# Tuning a nanobody against a Rummeliibacillus VOC family protein

The target is a VOC family protein from Rummeliibacillus, or possibly one domain of it. The site of interest combines greasy helical surface with nearby loops and a few acidic side chains.

Target sequence: MHLLSSVSVLLVSDIELARLFYQTVLSCHEVDGILFRRDCGLAIKLVQAEKIEDVKPNRNLWNVFSYVEDEERLDKLFHEAKAHGALFAYYPKIREIGDEKLKEFAIRDLDGYLIGFGLAIER

Starting nanobody: QVQLVESGGGLVQAEGSLRLSCLVSGDISNVIAMGWYRQAPGKQREFVARILLRGSIRYADSVRGRFTISKDNSKKTLYLQMGSLQPEDTAVYYCRLYRSGSYWGQGTQVTVSS

A model of the two together, with the target as the first chain:
Amino acid sequence: MHLLSSVSVLLVSDIELARLFYQTVLSCHEVDGILFRRDCGLAIKLVQAEKIEDVKPNRNLWNVFSYVEDEERLDKLFHEAKAHGALFAYYPKIREIGDEKLKEFAIRDLDGYLIGFGLAIER
Amino acid sequence: QVQLVESGGGLVQAEGSLRLSCLVSGDISNVIAMGWYRQAPGKQREFVARILLRGSIRYADSVRGRFTISKDNSKKTLYLQMGSLQPEDTAVYYCRLYRSGSYWGQGTQVTVSS
């Protein structure tokens, strides 16, 4: 089975500043105009808005949600983002949906985009 | 902790000039950029200008050519030189520091009379 990946496209008010944010706060690296962080599956393409008023992140929903492989990677990502002073929408928490437990946290970028990270964990 | 204190606001005649200052105190490690925003009565806070730590500058279209942003790293101070001021520039001006998130000052009032 072949899995196709996707890239999250974000319309940003200041692409130079946004690129620096993702490179420093989330330790992304850029390849061919795409910002990657492979240990959490993050892939983002930034597009410069012609008008700042066109930048409209979702109100209370993730604009991007990345699943990580295990809890160790989630905790490392959380500690790294915290050390870099990220603005957290919420700290790591356990949510139960049906029979699944999800551990997740989220940060906001400089335009207010909500970037979530998480994984399903065993009981 | 980081604190931002704006100063230099006041009352000025149309076509006049004013220079705002923003003194940054505290830990400025990992600062990405600094900038200015403004909020007129009854309106949303809007972008005015920002300068990256490495010097690249961006202005809002409404102020390009009239305002100049600059910084003095040794004094930890951000400036906004405002020229050719008009009544529509009347607003509370806020300093913003872009670190890994955002920090804001308390604001300084600029009033431009006809």

Every structure here, and every gain, loss or tie, is a computational estimate and not a measurement. Numbering is sequential along each chain, not an antibody scheme. Each variant is built on the best design so far, the baseline, and all substitutions are in the nanobody.

## G101R

Q: Gly101 sits in CDR3, with no contacts to assign because the starting design has no reliable pose. What would you expect G101R to do to binding?

A: Weaken it, the prediction says. The variant has no reliable pose either, so contacts offer no explanation. The baseline stays.

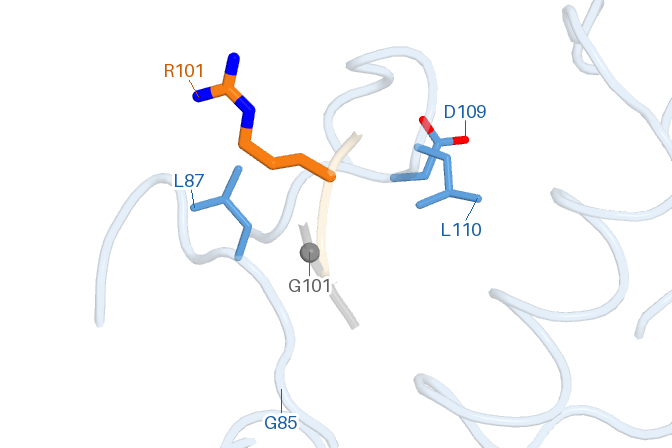
G101R near target Gly85, Leu87 and Leu110, with the old side chain gray, the new one orange and target residues blue. Only one of the repeated predictions is pictured each time, with dashes for its possible hydrogen bonds; some don't hold up in repeat predictions, and the text doesn't count them.

## R58K + S100G

Q: Arg58 in CDR2 and Ser100 in CDR3 likewise have no assignable contacts. Gain, loss or no change from R58K + S100G?

A: A large predicted gain, and a new baseline. A pose emerges, with Lys58 hydrogen-bonding to the target's Ser13 backbone and Gly100 grazing a patch that includes Phe21, Val25 and His84 through Leu87. Glycine may let CDR3 lie closer, though neither substitution can be credited alone.

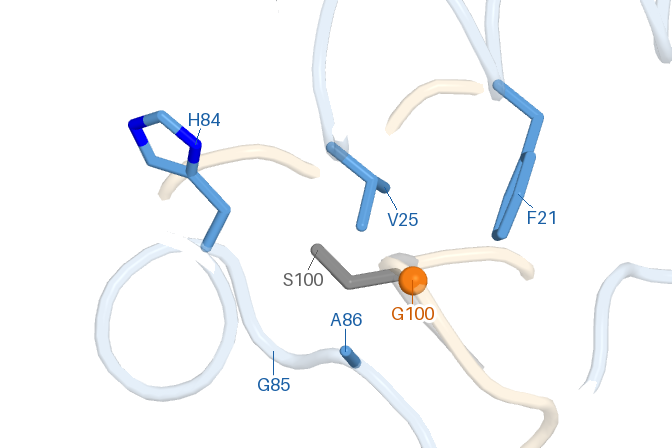
S100G beside target Phe21, Val25, His84, Gly85 and Ala86.

## K58D + G100K

Q: Lys58 bonds to target Ser13, and Gly100 skims the surface around target His84. Is K58D + G100K a stronger or weaker candidate?

A: Much weaker, it seems, with no dependable pose. The reversed charge at 58, the added bulk at 100, or both could be responsible. We keep the baseline.

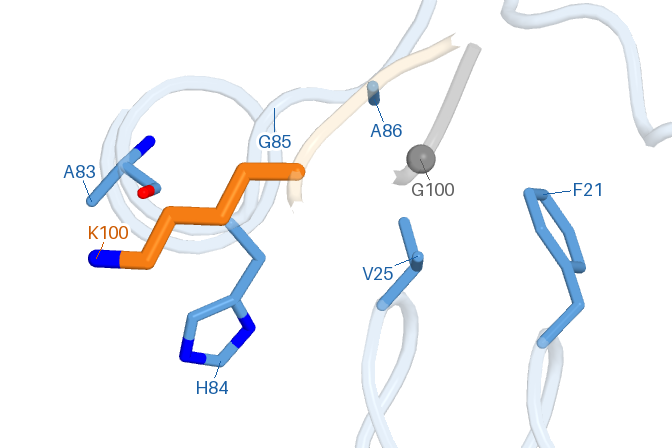
G100K overlaid on the baseline pose, near target Phe21, Val25 and His84.

## N30S + R99L

Q: Asn30 in CDR1 hydrogen-bonds to the target's Ala83 backbone and rests against His84, while Arg99 in CDR3 brushes His84 and Gly85. True or false: N30S + R99L strengthens binding.

A: False; predicted binding weakens, and the pair is dropped. Ser30 only grazes target Ala83 through Gly85, and Leu99 grazes Gly85 and Leu110. The lost hydrogen bond may matter, but the two effects are entangled.

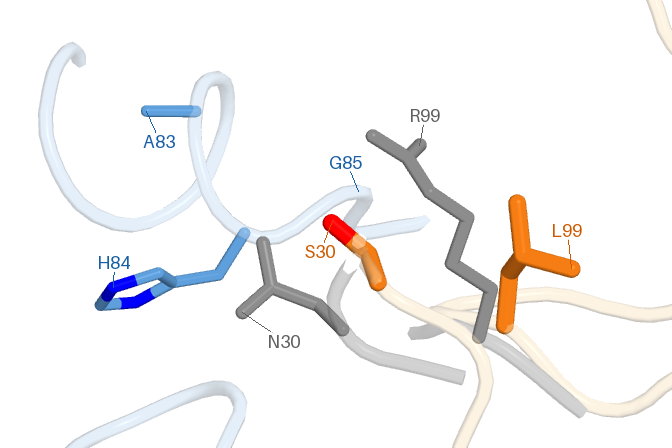
N30S + R99L beside target Ala83, His84 and Gly85.

## I32L

Q: Ile32 in CDR1 packs against the target helix at Leu17, Leu20, Phe21 and Thr24. Would I32L be preferred over the baseline?

A: Yes, it is predicted to bind better and is carried forward. Leu32 keeps target Leu20, Phe21 and Thr24 but leaves Leu17. Since no contact is gained, leucine's branching, farther from the backbone, may simply fit more comfortably.

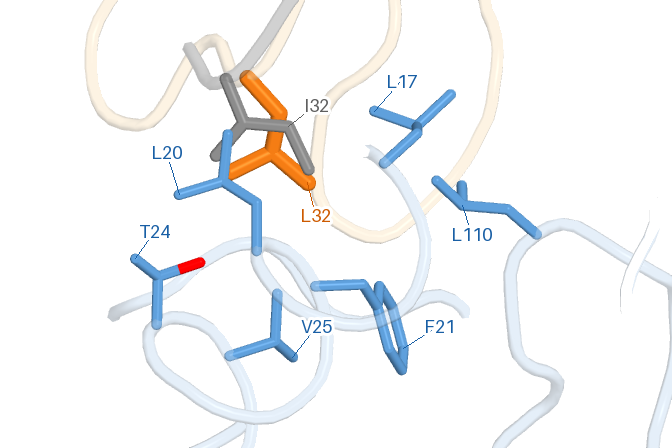
I32L among target Leu17, Leu20, Phe21 and Thr24.

## K58D

Q: Lys58 donates a hydrogen bond to the target's Ser13 backbone. What might K58D alone do to binding?

A: Probably weaken it greatly, as the model no longer settles on a pose. Aspartate cannot donate that bond and may be repelled by the target's nearby Asp14. Lys58 stays.

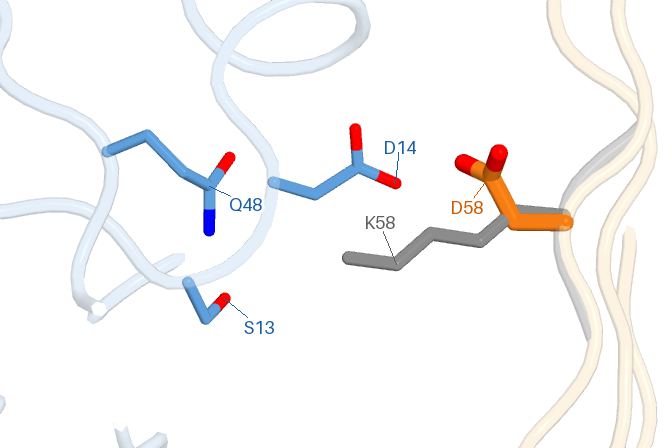
K58D overlaid on the baseline pose, near target Ser13, Asp14 and Gln48.

## R50K

Q: Arg50 in CDR2 forms salt bridges with target Asp14 and Glu16. Gain, loss or no change from R50K?

A: A large predicted loss, with no reliable pose, so Arg50 stays. Lysine keeps the charge, which suggests that arginine's reach and broad guanidinium group are what suit these carboxylates.

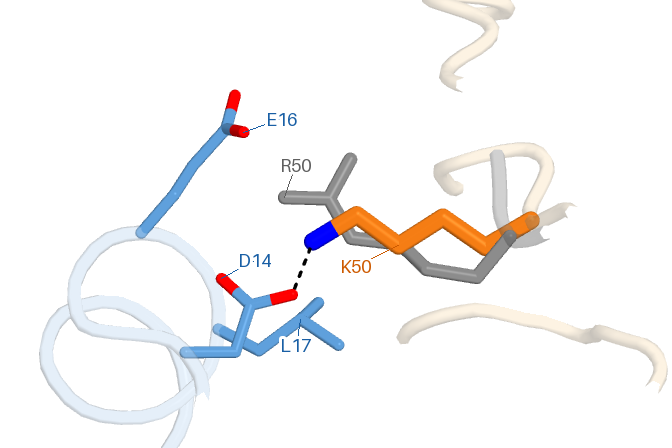
R50K near target Asp14, Glu16 and Leu17.

## Y98F

Q: Tyr98 in CDR3 lies against target Leu17 and Leu110. Does Y98F make a stronger or weaker candidate?

A: Stronger, by prediction, and it becomes the baseline. Phe98 keeps both leucines, although the binder's Leu52 loses touch with target Glu16. Removing the hydroxyl plausibly avoids placing a polar group in greasy surroundings.

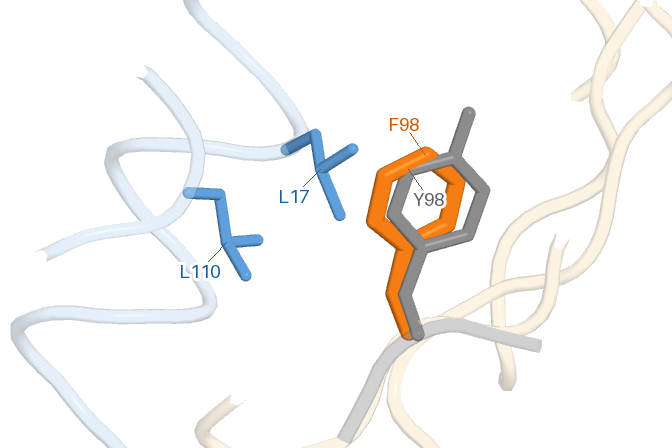
Y98F with target Leu17 and Leu110.

## R50S + L52F

Q: Arg50 pairs with target Asp14 and Glu16, and its CDR2 neighbor Leu52 touches target Leu17. True or false: R50S + L52F strengthens binding.

A: False; computed binding is far weaker, and the baseline holds. The pose changes, with Ser50 against target Leu17 and Phe52 against Leu17, Leu20, Phe21 and Thr24. Extra packing apparently cannot replace the salt bridges, though phenylalanine may carry its own cost.

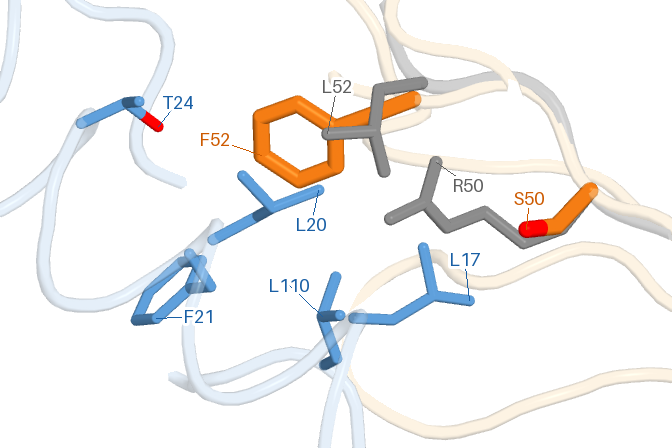
R50S + L52F with the old binder overlaid on the new pose, near target Leu17, Leu20, Phe21 and Thr24.

## N30L + Y103P

Q: Asn30 engages target Ala83 and His84, while Tyr103 in CDR3 has no lasting target contact. Would N30L + Y103P beat the baseline?

A: No, the baseline is predicted to bind far better. Leu30 keeps target His84 but cannot hydrogen-bond to Ala83. Pro103 also makes no lasting contact, yet it could distort CDR3, so either substitution may contribute.

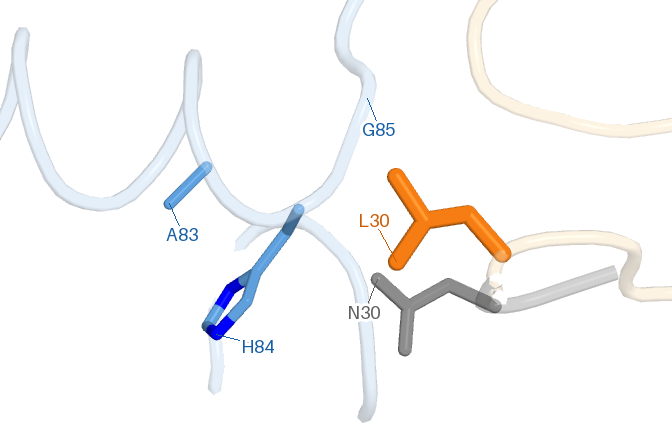
N30L beside target Ala83, His84 and Gly85.

## F98A + G100E

Q: Phe98 covers target Leu17 and Leu110, and Gly100 now shares a backbone-to-backbone hydrogen bond with target His84. What do you expect from F98A + G100E?

A: Probably much weaker binding; no convincing pose remains, and both are discarded. Alanine strips away a hydrophobic ring, while glutamate brings bulk and charge to a close approach. Either could be enough.

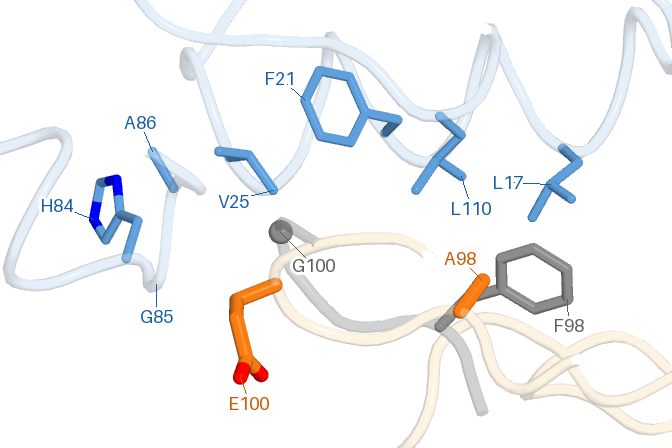
F98A + G100E near target Leu17, Phe21, His84 and Leu110.

## N30R

Q: Asn30 bonds to the target's Ala83 backbone and leans on His84. Gain, loss or no change from N30R?

A: A predicted loss, so Asn30 remains. Arg30 makes the same contacts, which leaves the result unexplained. Holding a long, flexible side chain in place may cost more.

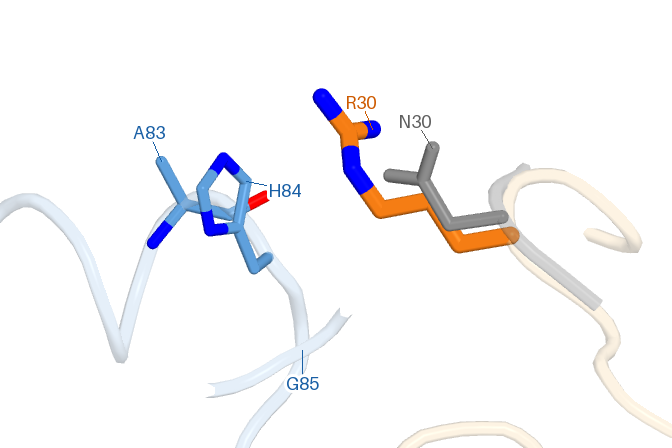
N30R beside target Ala83, His84 and Gly85.

## R99K

Q: In this baseline, Arg99 hydrogen-bonds to the target's Ala83 backbone. Is R99K a stronger or weaker candidate?

A: Neither; it is modelled as about equivalent, and Arg99 is retained. Lys99 merely brushes target Gly85, while the binder's Leu52 regains target Glu16. Arginine's bond seems dispensable, or its loss is offset.

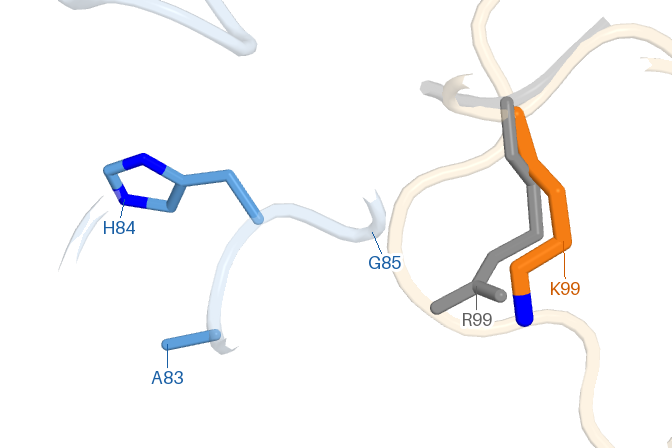
R99K near target Ala83, His84 and Gly85.

## F98I + G101P

Q: Phe98 contacts target Leu17 and Leu110, and Gly101 hydrogen-bonds to target Gly85, backbone to backbone. True or false: F98I + G101P strengthens binding.

A: False; expected binding weakens, and neither is kept. Ile98 reaches only target Leu110. Pro101 packs against target Leu87 but loses the Gly85 bond, perhaps because proline has no backbone NH. Both losses could contribute.

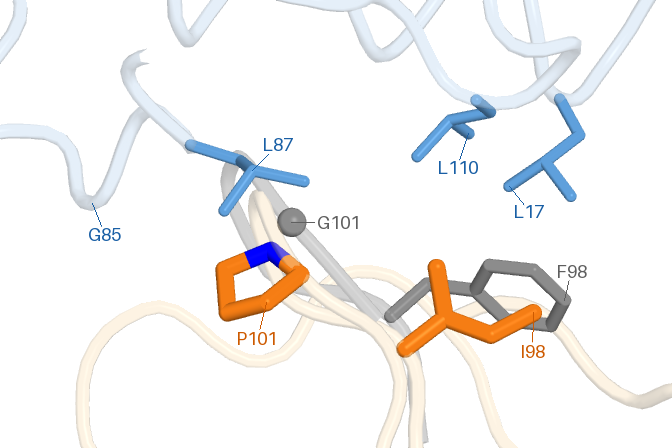
F98I + G101P with target Leu17, Gly85, Leu87 and Leu110.

## S29T

Q: Ser29 in CDR1 makes no persistent target contact. Would S29T be preferred over the baseline?

A: No; the two are predicted to bind about equally, so Ser29 stays. Thr29 also stays clear of the target, probably leaving its extra methyl little to do.

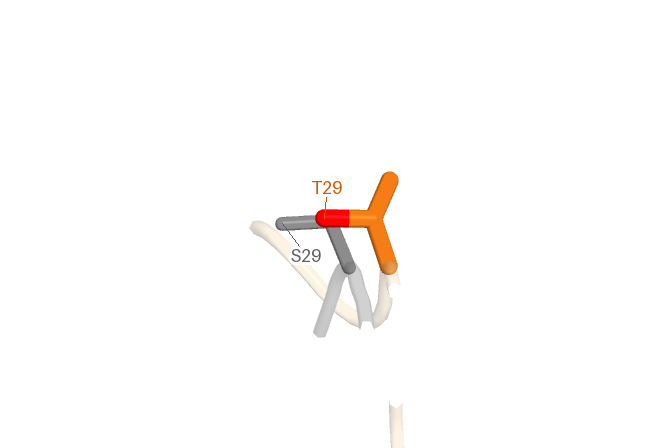
S29T, with no target residue close enough to draw.

## L53N + G101R

Q: Leu53 in CDR2 has no lasting target contact, and Gly101 bonds to the target's Gly85 backbone. What would you expect L53N + G101R to do?

A: Probably strengthen binding, and both are adopted. Asn53 grazes target Leu20, while Arg101 keeps the Gly85 bond and adds packing against Leu87. G101R fared worse in the starting design, so its value may depend on an established pose, or L53N may supply the gain.

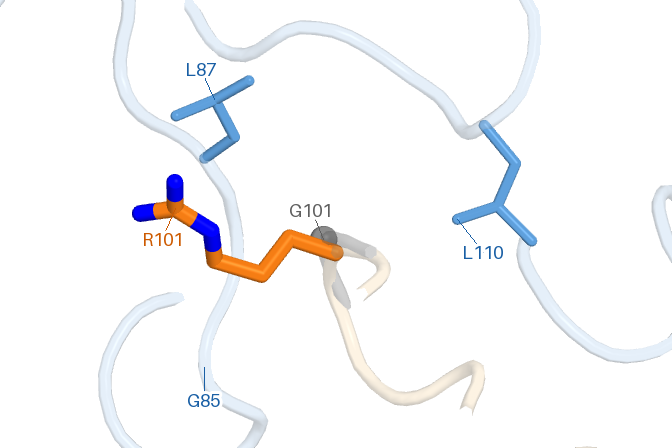
G101R with target Gly85, Leu87 and Leu110.

## The resulting design

That variant is the best overall, carrying I32L + L53N + R58K + Y98F + S100G + G101R. It has a confidently modelled interface and is predicted to bind far better than the start.

Final sequence: QVQLVESGGGLVQAEGSLRLSCLVSGDISNVLAMGWYRQAPGKQREFVARILNRGSIKYADSVRGRFTISKDNSKKTLYLQMGSLQPEDTAVYYCRLFRGRSYWGQGTQVTVSS

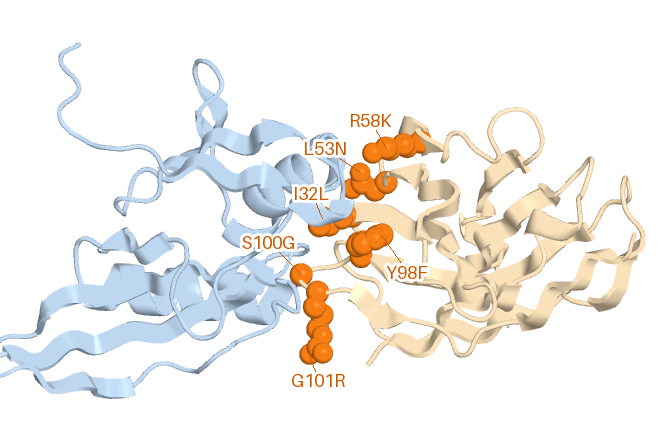
The final complex, with the target pale blue, the nanobody pale orange and side chains that differ from the start as orange spheres.

## What this target wants

The predictions favor hydrophobic cover for the target's Leu17, Leu20, Phe21, Thr24 and Leu110. The nanobody supplies it through Leu32, Leu52 and Phe98, with leucine preferred to isoleucine at 32 and phenylalanine to tyrosine at 98.

At the acidic edge, they favor the binder's Arg50, which pairs with target Asp14 in the final model, while its Ser56 hydrogen-bonds to target Glu16. Lysine at 50 and aspartate at 58 are best avoided, even though Lys58 has no steady contact in that model.

Along the target's Ala83 to Leu87 stretch, the binder's Gly100 and Arg101 pair backbone to backbone with His84 and Gly85, and Asn30 rests on His84. Position 99 accepts arginine or lysine. The predictions favor keeping Asn30 and, less certainly because these substitutions came in pairs, avoiding large charged residues at 100, smaller side chains at 98 and prolines in CDR3.